A tyrosine sits among acidic side chains on one helix of our target, a NifU C-terminal domain-containing protein of the NIF iron-sulfur cluster assembly system from a Desulfurococcaceae archaeon. A neighboring helix adds leucines, a lysine and a histidine to the site.

Target: MVRKYVLEDIVELYNKLHGVEAQAKILEIKDNGIVFVEFKGSFCHTCGVRDWLEDLAYLAQSRGIQVELVEMIEPRGEERDFKRVGVFKLSGSKNIACGGLSGGENC

Starting 82-residue minibinder: NKNEKKLRKLRRILKRLRRLKKILKSRKGVSEKELEEIRKIIRLILRIIVEAIDSDDPDSVDGIIRRIIKLFEKIIKLIKKQ

This is the structural model for those sequences.
């Protein structure tokens, strides 16, 4: 089980790194390892919007958490101009003490 | 300001890491032993980025960037070795 405070620390790092251009907020962490994260900002006007969301997954690796962006939800209407929701899948599961970039292997 | 310049450089490094990981997924001829070594180097780069985000001394950014560039060069050498 990934602890919520670790995910919140990663979001804080994300927000420090991206500033006003992109700010992330955890909407929901489901028991099955799906995490919904809201991203707001001017990044929606750029090419490569998905890359901005994927940065969260890369920063998570610094804390030993393996996550993958599996879906990007684009709202309809005016919210599309400033908001996306990322659907992330946690892998590497319940032992977060030693995670890393090696694909969910041991601690 | 200097902090904003630091953060932009760190974001560029993350973009380069994303591209490198895509290349490694499609790359033939890199042994599992070398892939594991590359993964360790990538983890070190990510830790350096995280520490730099919280750093109060933006004047050290050039040293941080040079350190990261050397680590990328090491990865490239490991890829070319095969």

All structures and binding effects here are computed, not measured. Three-letter names such as Tyr58 denote target residues, while binder residues are spelled out. Each design is compared with the template, the best sequence so far.

Design 1 changes leucines 14 and 17 to phenylalanine and arginines 18 and 43 to glutamine. Leucine 14 rests on Asp55, leucine 17 grazes Tyr58, arginine 18 pairs with Asp51 and Asp55, and arginine 43 has no steady partner. The thing to know about this set is that it greatly weakens the predicted interaction. No reliable pose emerges, perhaps because glutamine cannot form arginine's salt bridges.

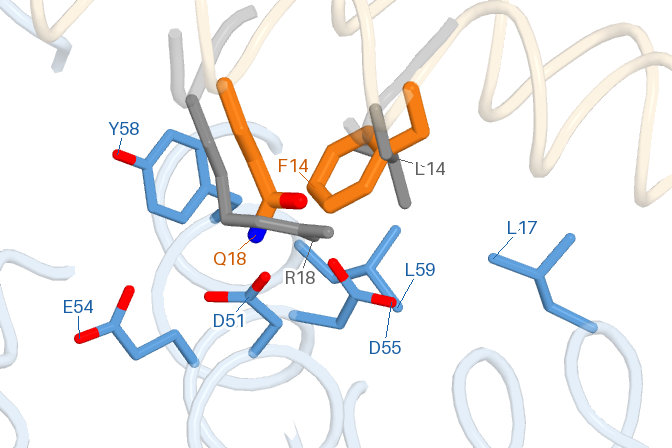
Arginine 18 to glutamine and leucine 14 to phenylalanine near Asp51, Asp55 and Tyr58, with old side chains gray, new ones orange and target residues blue. These views use one predicted model apiece and draw its polar contacts as dashes; a bond that most other predictions lack is treated as absent in the text.

Design 2 changes arginine 11 to leucine and valine 50 to asparagine. The arginine pairs with Glu21 and hydrogen-bonds to the Leu17 backbone; the valine touches Leu13. This variant is one to drop, predicted to bind far worse. Its placement is uncertain, and either mutation could be responsible.

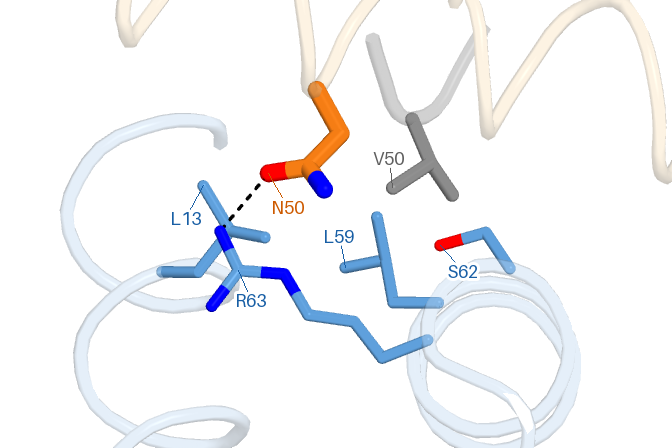
Valine 50 to asparagine, with Leu13, Leu59, Ser62 and Arg63.

Design 3 changes the unpartnered arginine 43 to tryptophan, and isoleucine 53, which lies against Lys16 and Leu17, to glutamine. The predicted outcome is a large loss of affinity. The binder finds no definite position; a polar amide may suit that greasy patch poorly.

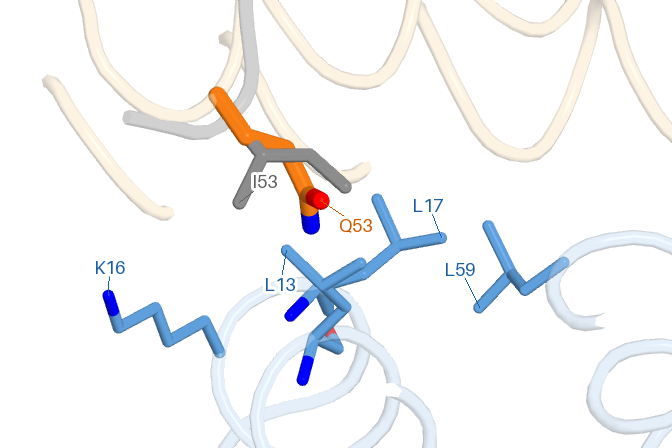
Isoleucine 53 to glutamine, with Leu13, Lys16 and Leu17.

Design 4 changes leucine 7 to tryptophan, arginine 43 to phenylalanine and leucine 46 to glutamine. Leucine 7 touches Leu17, and leucine 46 meets Tyr58, Gln61 and Ser62. Here the mutations lower predicted binding. No dependable pose results, though losing a hydrophobic partner for Tyr58 is a plausible cost.

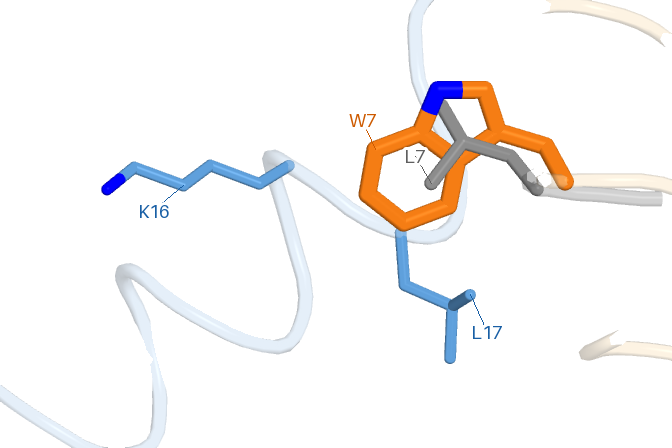
Leucine 7 to tryptophan, with Lys16 and Leu17.

Design 5 changes leucine 17, near Tyr58, and isoleucine 53, against Lys16 and Leu17, to valine, plus arginine 43 to phenylalanine. As long as this trio is included, the binder is expected to underperform the template. The pose is unresolved, so contacts cannot explain why.

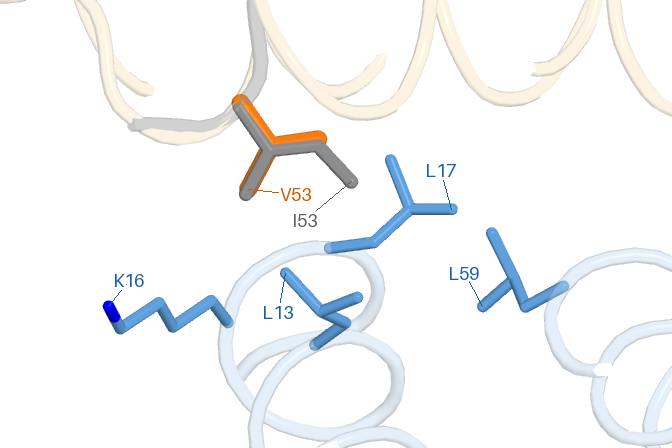
Isoleucine 53 to valine, with Leu13, Lys16 and Leu17.

Design 6 changes leucine 7, on Leu17, to aspartate, and arginine 18, partner of Asp51 and Asp55, to asparagine. The thing to know about this pair is that it sharply weakens the modelled interaction. Without a trustworthy pose, we can only infer that removing positive charge from the acidic patch, or putting negative charge beside a leucine, is costly.

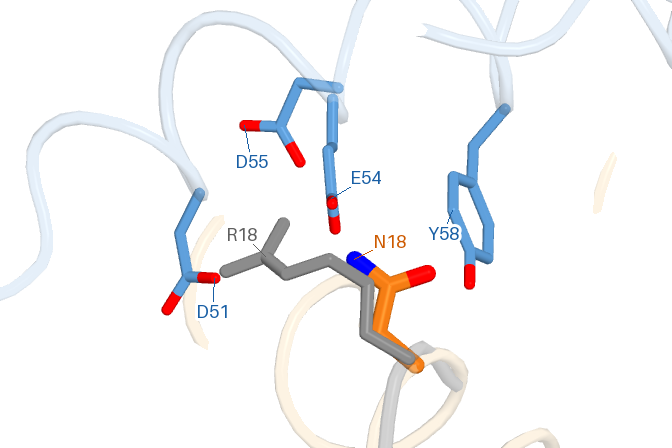
Arginine 18 to asparagine, with Asp51, Glu54 and Asp55.

Design 7 changes leucine 14, on Asp55, to phenylalanine, the free arginine 43 to glutamine, and isoleucine 53, on Lys16 and Leu17, to valine. This variant brings no predicted gain or loss, so the template stays. In a shifted pose, the new ring reaches Leu17, His18, Asp55, Tyr58 and Leu59, while leucines 7 and 10 leave Leu17, possibly an even trade. Design 1 shares the mutations at 14 and 43, so its loss more likely stems from position 17 or 18.

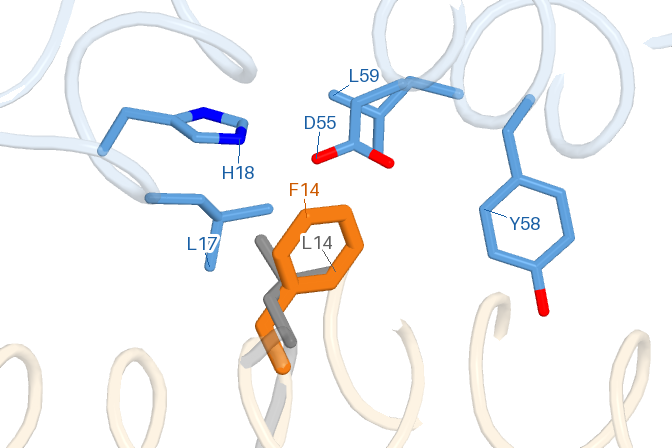
Leucine 14 to phenylalanine, with Leu17, His18, Asp55, Tyr58 and Leu59.

Design 8 changes arginine 11 to serine, lysine 25 to arginine and leucine 46 to phenylalanine. Arginine 11 engages Leu17, His18 and Glu21, lysine 25 has no lasting contact, and leucine 46 meets Tyr58, Gln61 and Ser62. The predicted outcome is a large gain of affinity, and this becomes the template. The binder shifts, with phenylalanine 46 against Asp55, Tyr58 and Leu59, and arginine 25 paired with Asp51. Serine 11 keeps the hydrogen bond to the Leu17 backbone. Aromatic packing and the added salt bridge may both help, but neither is isolated.

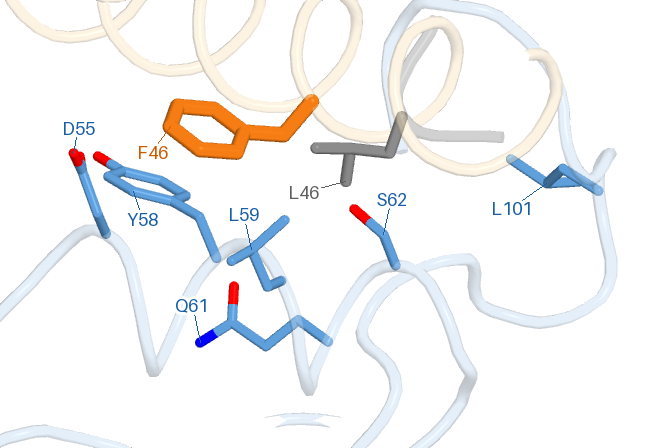
Leucine 46 to phenylalanine, with Asp55, Tyr58, Leu59, Gln61 and Ser62.

Design 9 changes isoleucine 42 to threonine, valine 50 to serine, glutamate 73 to glutamine and lysine 80 to aspartate. Isoleucine 42 touches Tyr58, valine 50 now touches Ser62 and Arg63, and the others lie off the interface. Here the mutations raise predicted binding, and all are carried forward. Threonine 42 stays on Tyr58, while serine 50 hydrogen-bonds to Ser62 and Arg63. A small hydroxyl probably suits these polar neighbors.

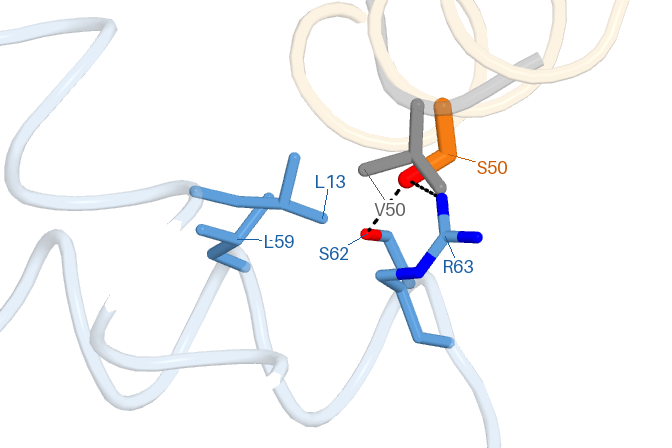
Valine 50 to serine, with Leu59, Ser62 and Arg63.

Design 10 changes leucine 14 to alanine, arginines 39 and 43 to glutamate, and serine 50 to valine. Leucine 14 rests on Leu17, the arginines lie by Tyr58, and the serine bonds to Ser62 and Arg63. With these included, the binder is expected to fall far behind the template. The pose moves, alanine hardly reaches Leu17, and valine cannot make serine's hydrogen bonds. Glutamate 39 bonds to Tyr58, but added negative charge near an acidic helix may also hurt.

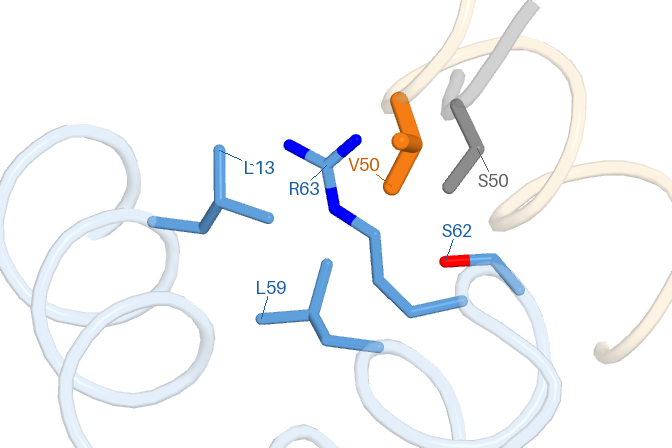
Serine 50 to valine, with Leu13, Ser62 and Arg63.

Design 11 changes leucine 7 to methionine, phenylalanine 46 to arginine and arginine 47 to lysine. Leucine 7 now touches Lys16, the ring sits on Asp55, Tyr58 and Leu59, and arginine 47 brushes Ser62. The thing to know about this set is that it severely weakens the predicted interaction. No convincing pose remains. The least conservative mutation, a charge replacing the ring, is the likeliest cause.

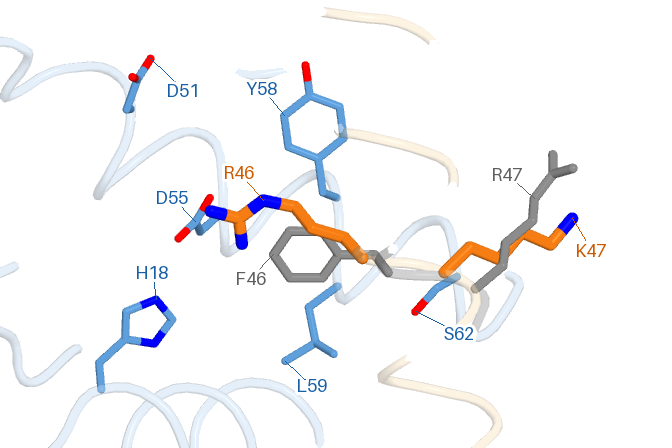
Phenylalanine 46 to arginine and arginine 47 to lysine, with Asp55, Tyr58, Leu59 and Ser62.

Design 12 changes leucine 7 to serine, arginine 18 to phenylalanine, serine 50 to glutamine and aspartate 54 to alanine. Their respective partners are Lys16; Trp52 and Asp55; Ser62 and Arg63; and Arg63. This variant is set aside, with far worse predicted binding. It has no settled pose, plausibly because phenylalanine and alanine cannot maintain the salt bridges to Asp55 and Arg63.

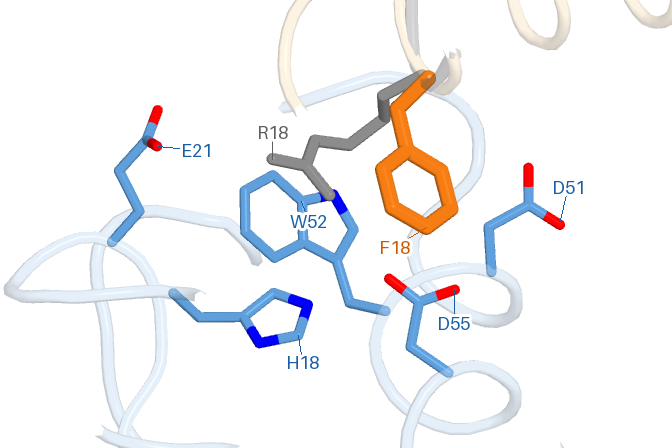
Arginine 18 to phenylalanine, with His18, Asp51, Trp52 and Asp55.

Design 13 changes lysine 15, without a steady partner, to alanine, and serine 50, bonded to Ser62 and Arg63, to threonine. The predicted outcome is essentially unchanged affinity, and the template stands. Threonine keeps the Ser62 hydrogen bond and leans on Arg63, suggesting that either small hydroxyl will serve.

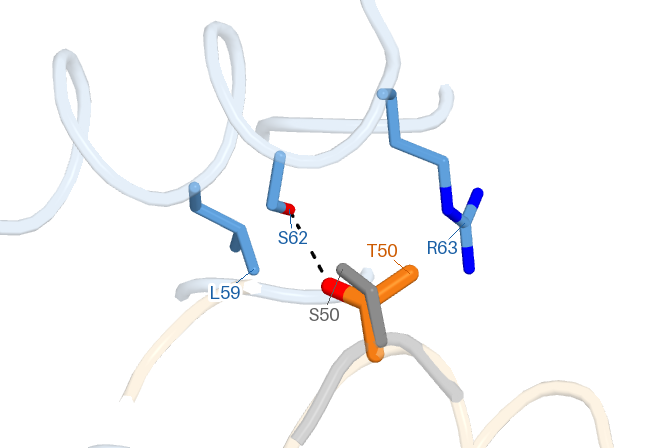
Serine 50 to threonine, with Leu59, Ser62 and Arg63.

Design 14 changes leucine 7 to phenylalanine, leucine 10 to tryptophan, threonine 42 to arginine and phenylalanine 46 to leucine. Leucine 7 touches Lys16, leucine 10 skims Leu17, and the other two meet Tyr58. Here the mutations lower predicted binding steeply. The new rings reach Leu17, arginine 42 trades Tyr58 for Asp55, and leucine 46 keeps phenylalanine's neighbors. However, leucine 14 loses Leu17 and arginine 25 loses Asp51, so the new contacts may displace more useful ones.

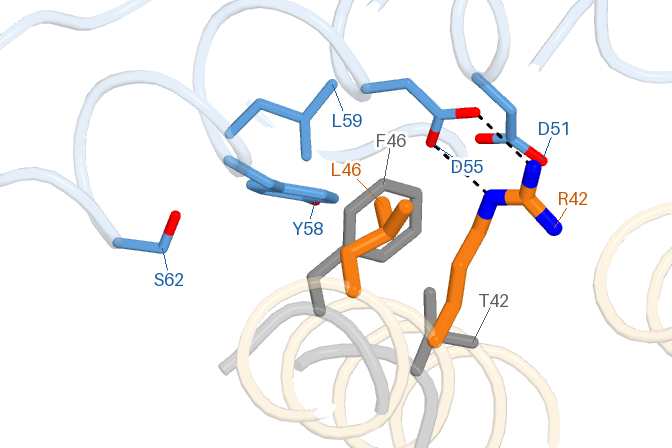
Phenylalanine 46 to leucine and threonine 42 to arginine, with Asp55, Tyr58 and Leu59.

Design 15 changes lysine 21, only just reaching Asp51 and Tyr58, to arginine, and the unengaged lysine 22 to tyrosine. As long as both are included, the binder is expected to outbind the template, which it now replaces. Arginine 21 forms salt bridges with Asp51 and Asp55, tyrosine 22 lies against Cys47, and arginine 18 gains a hydrogen bond to His18. Arginine's broad charged tip may span the aspartates better than lysine's, though the tyrosine could contribute too.

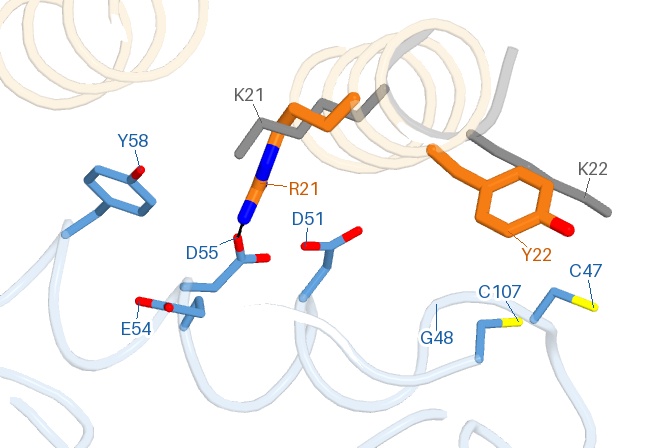
Lysine 21 to arginine and lysine 22 to tyrosine, with Cys47, Asp51 and Asp55.

Design 16 changes arginine 39, grazing Tyr58, to lysine, and arginine 47, on Ser62, to leucine. The thing to know about this pair is that it leaves the predicted interaction much as it is, so the template stays. Both contacts persist, suggesting that neither requires arginine.

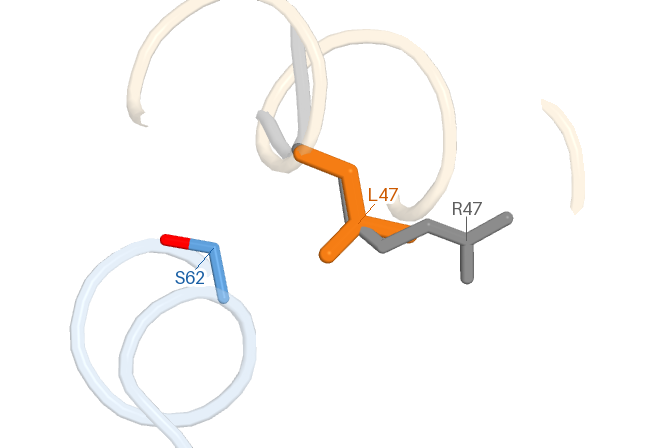
Arginine 47 to leucine, with Ser62.

Design 17 changes arginine 25 to histidine, phenylalanine 46 to isoleucine, isoleucine 49 to lysine and isoleucine 53 to phenylalanine. The arginine pairs with Asp51, the ring meets Asp55, Tyr58 and Leu59, and both isoleucines brush Leu17. This variant is dropped, predicted to bind far worse. The pose shifts, histidine 25 loses Asp51, and isoleucine 46 misses Tyr58. Lysine 49 and phenylalanine 53 engage Leu17 as positions 10, 11 and 14 release it, apparently a poor exchange.

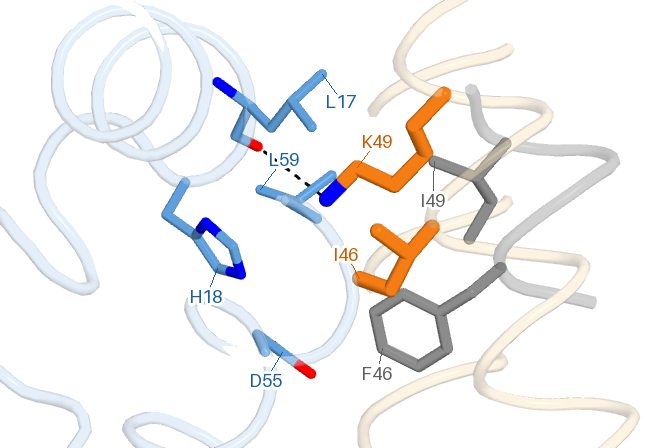
Phenylalanine 46 to isoleucine and isoleucine 49 to lysine, with Leu17, His18, Asp55 and Leu59.

The best overall is design 15, which combines its own mutations with those of designs 8 and 9. It has a confidently modelled interface and is predicted to bind far better than the start.

Final sequence: NKNEKKLRKLSRILKRLRRLRYILRSRKGVSEKELEEIRKITRLIFRIISEAIDSDDPDSVDGIIRRIIKLFQKIIKLIDKQ

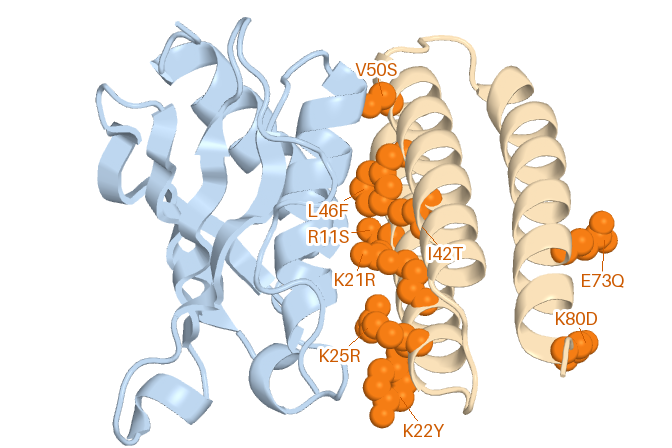
The final complex, with the target pale blue, the binder pale orange and side chains that differ from the start as orange spheres.

For this target, the predictions favor arginines at binder positions 18, 21 and 25 facing Asp51 and Asp55, with tyrosine 22 beside Cys47. They favor phenylalanine 46 against Tyr58 and Leu59, a small hydroxyl at 50 for Ser62, and aspartate 54 opposite Arg63. Around Leu17, they favor hydrophobic side chains at 10 and 14, with serine 11 bonding to its backbone. Positions 15, 39 and 47 appear more tolerant.

The predictions disfavor sets that remove arginine 18 or 25, replace phenylalanine 46, put an amide at 50, or introduce glutamates at 39 and 43. Since mutations always come in groups here, each single-position preference remains an inference.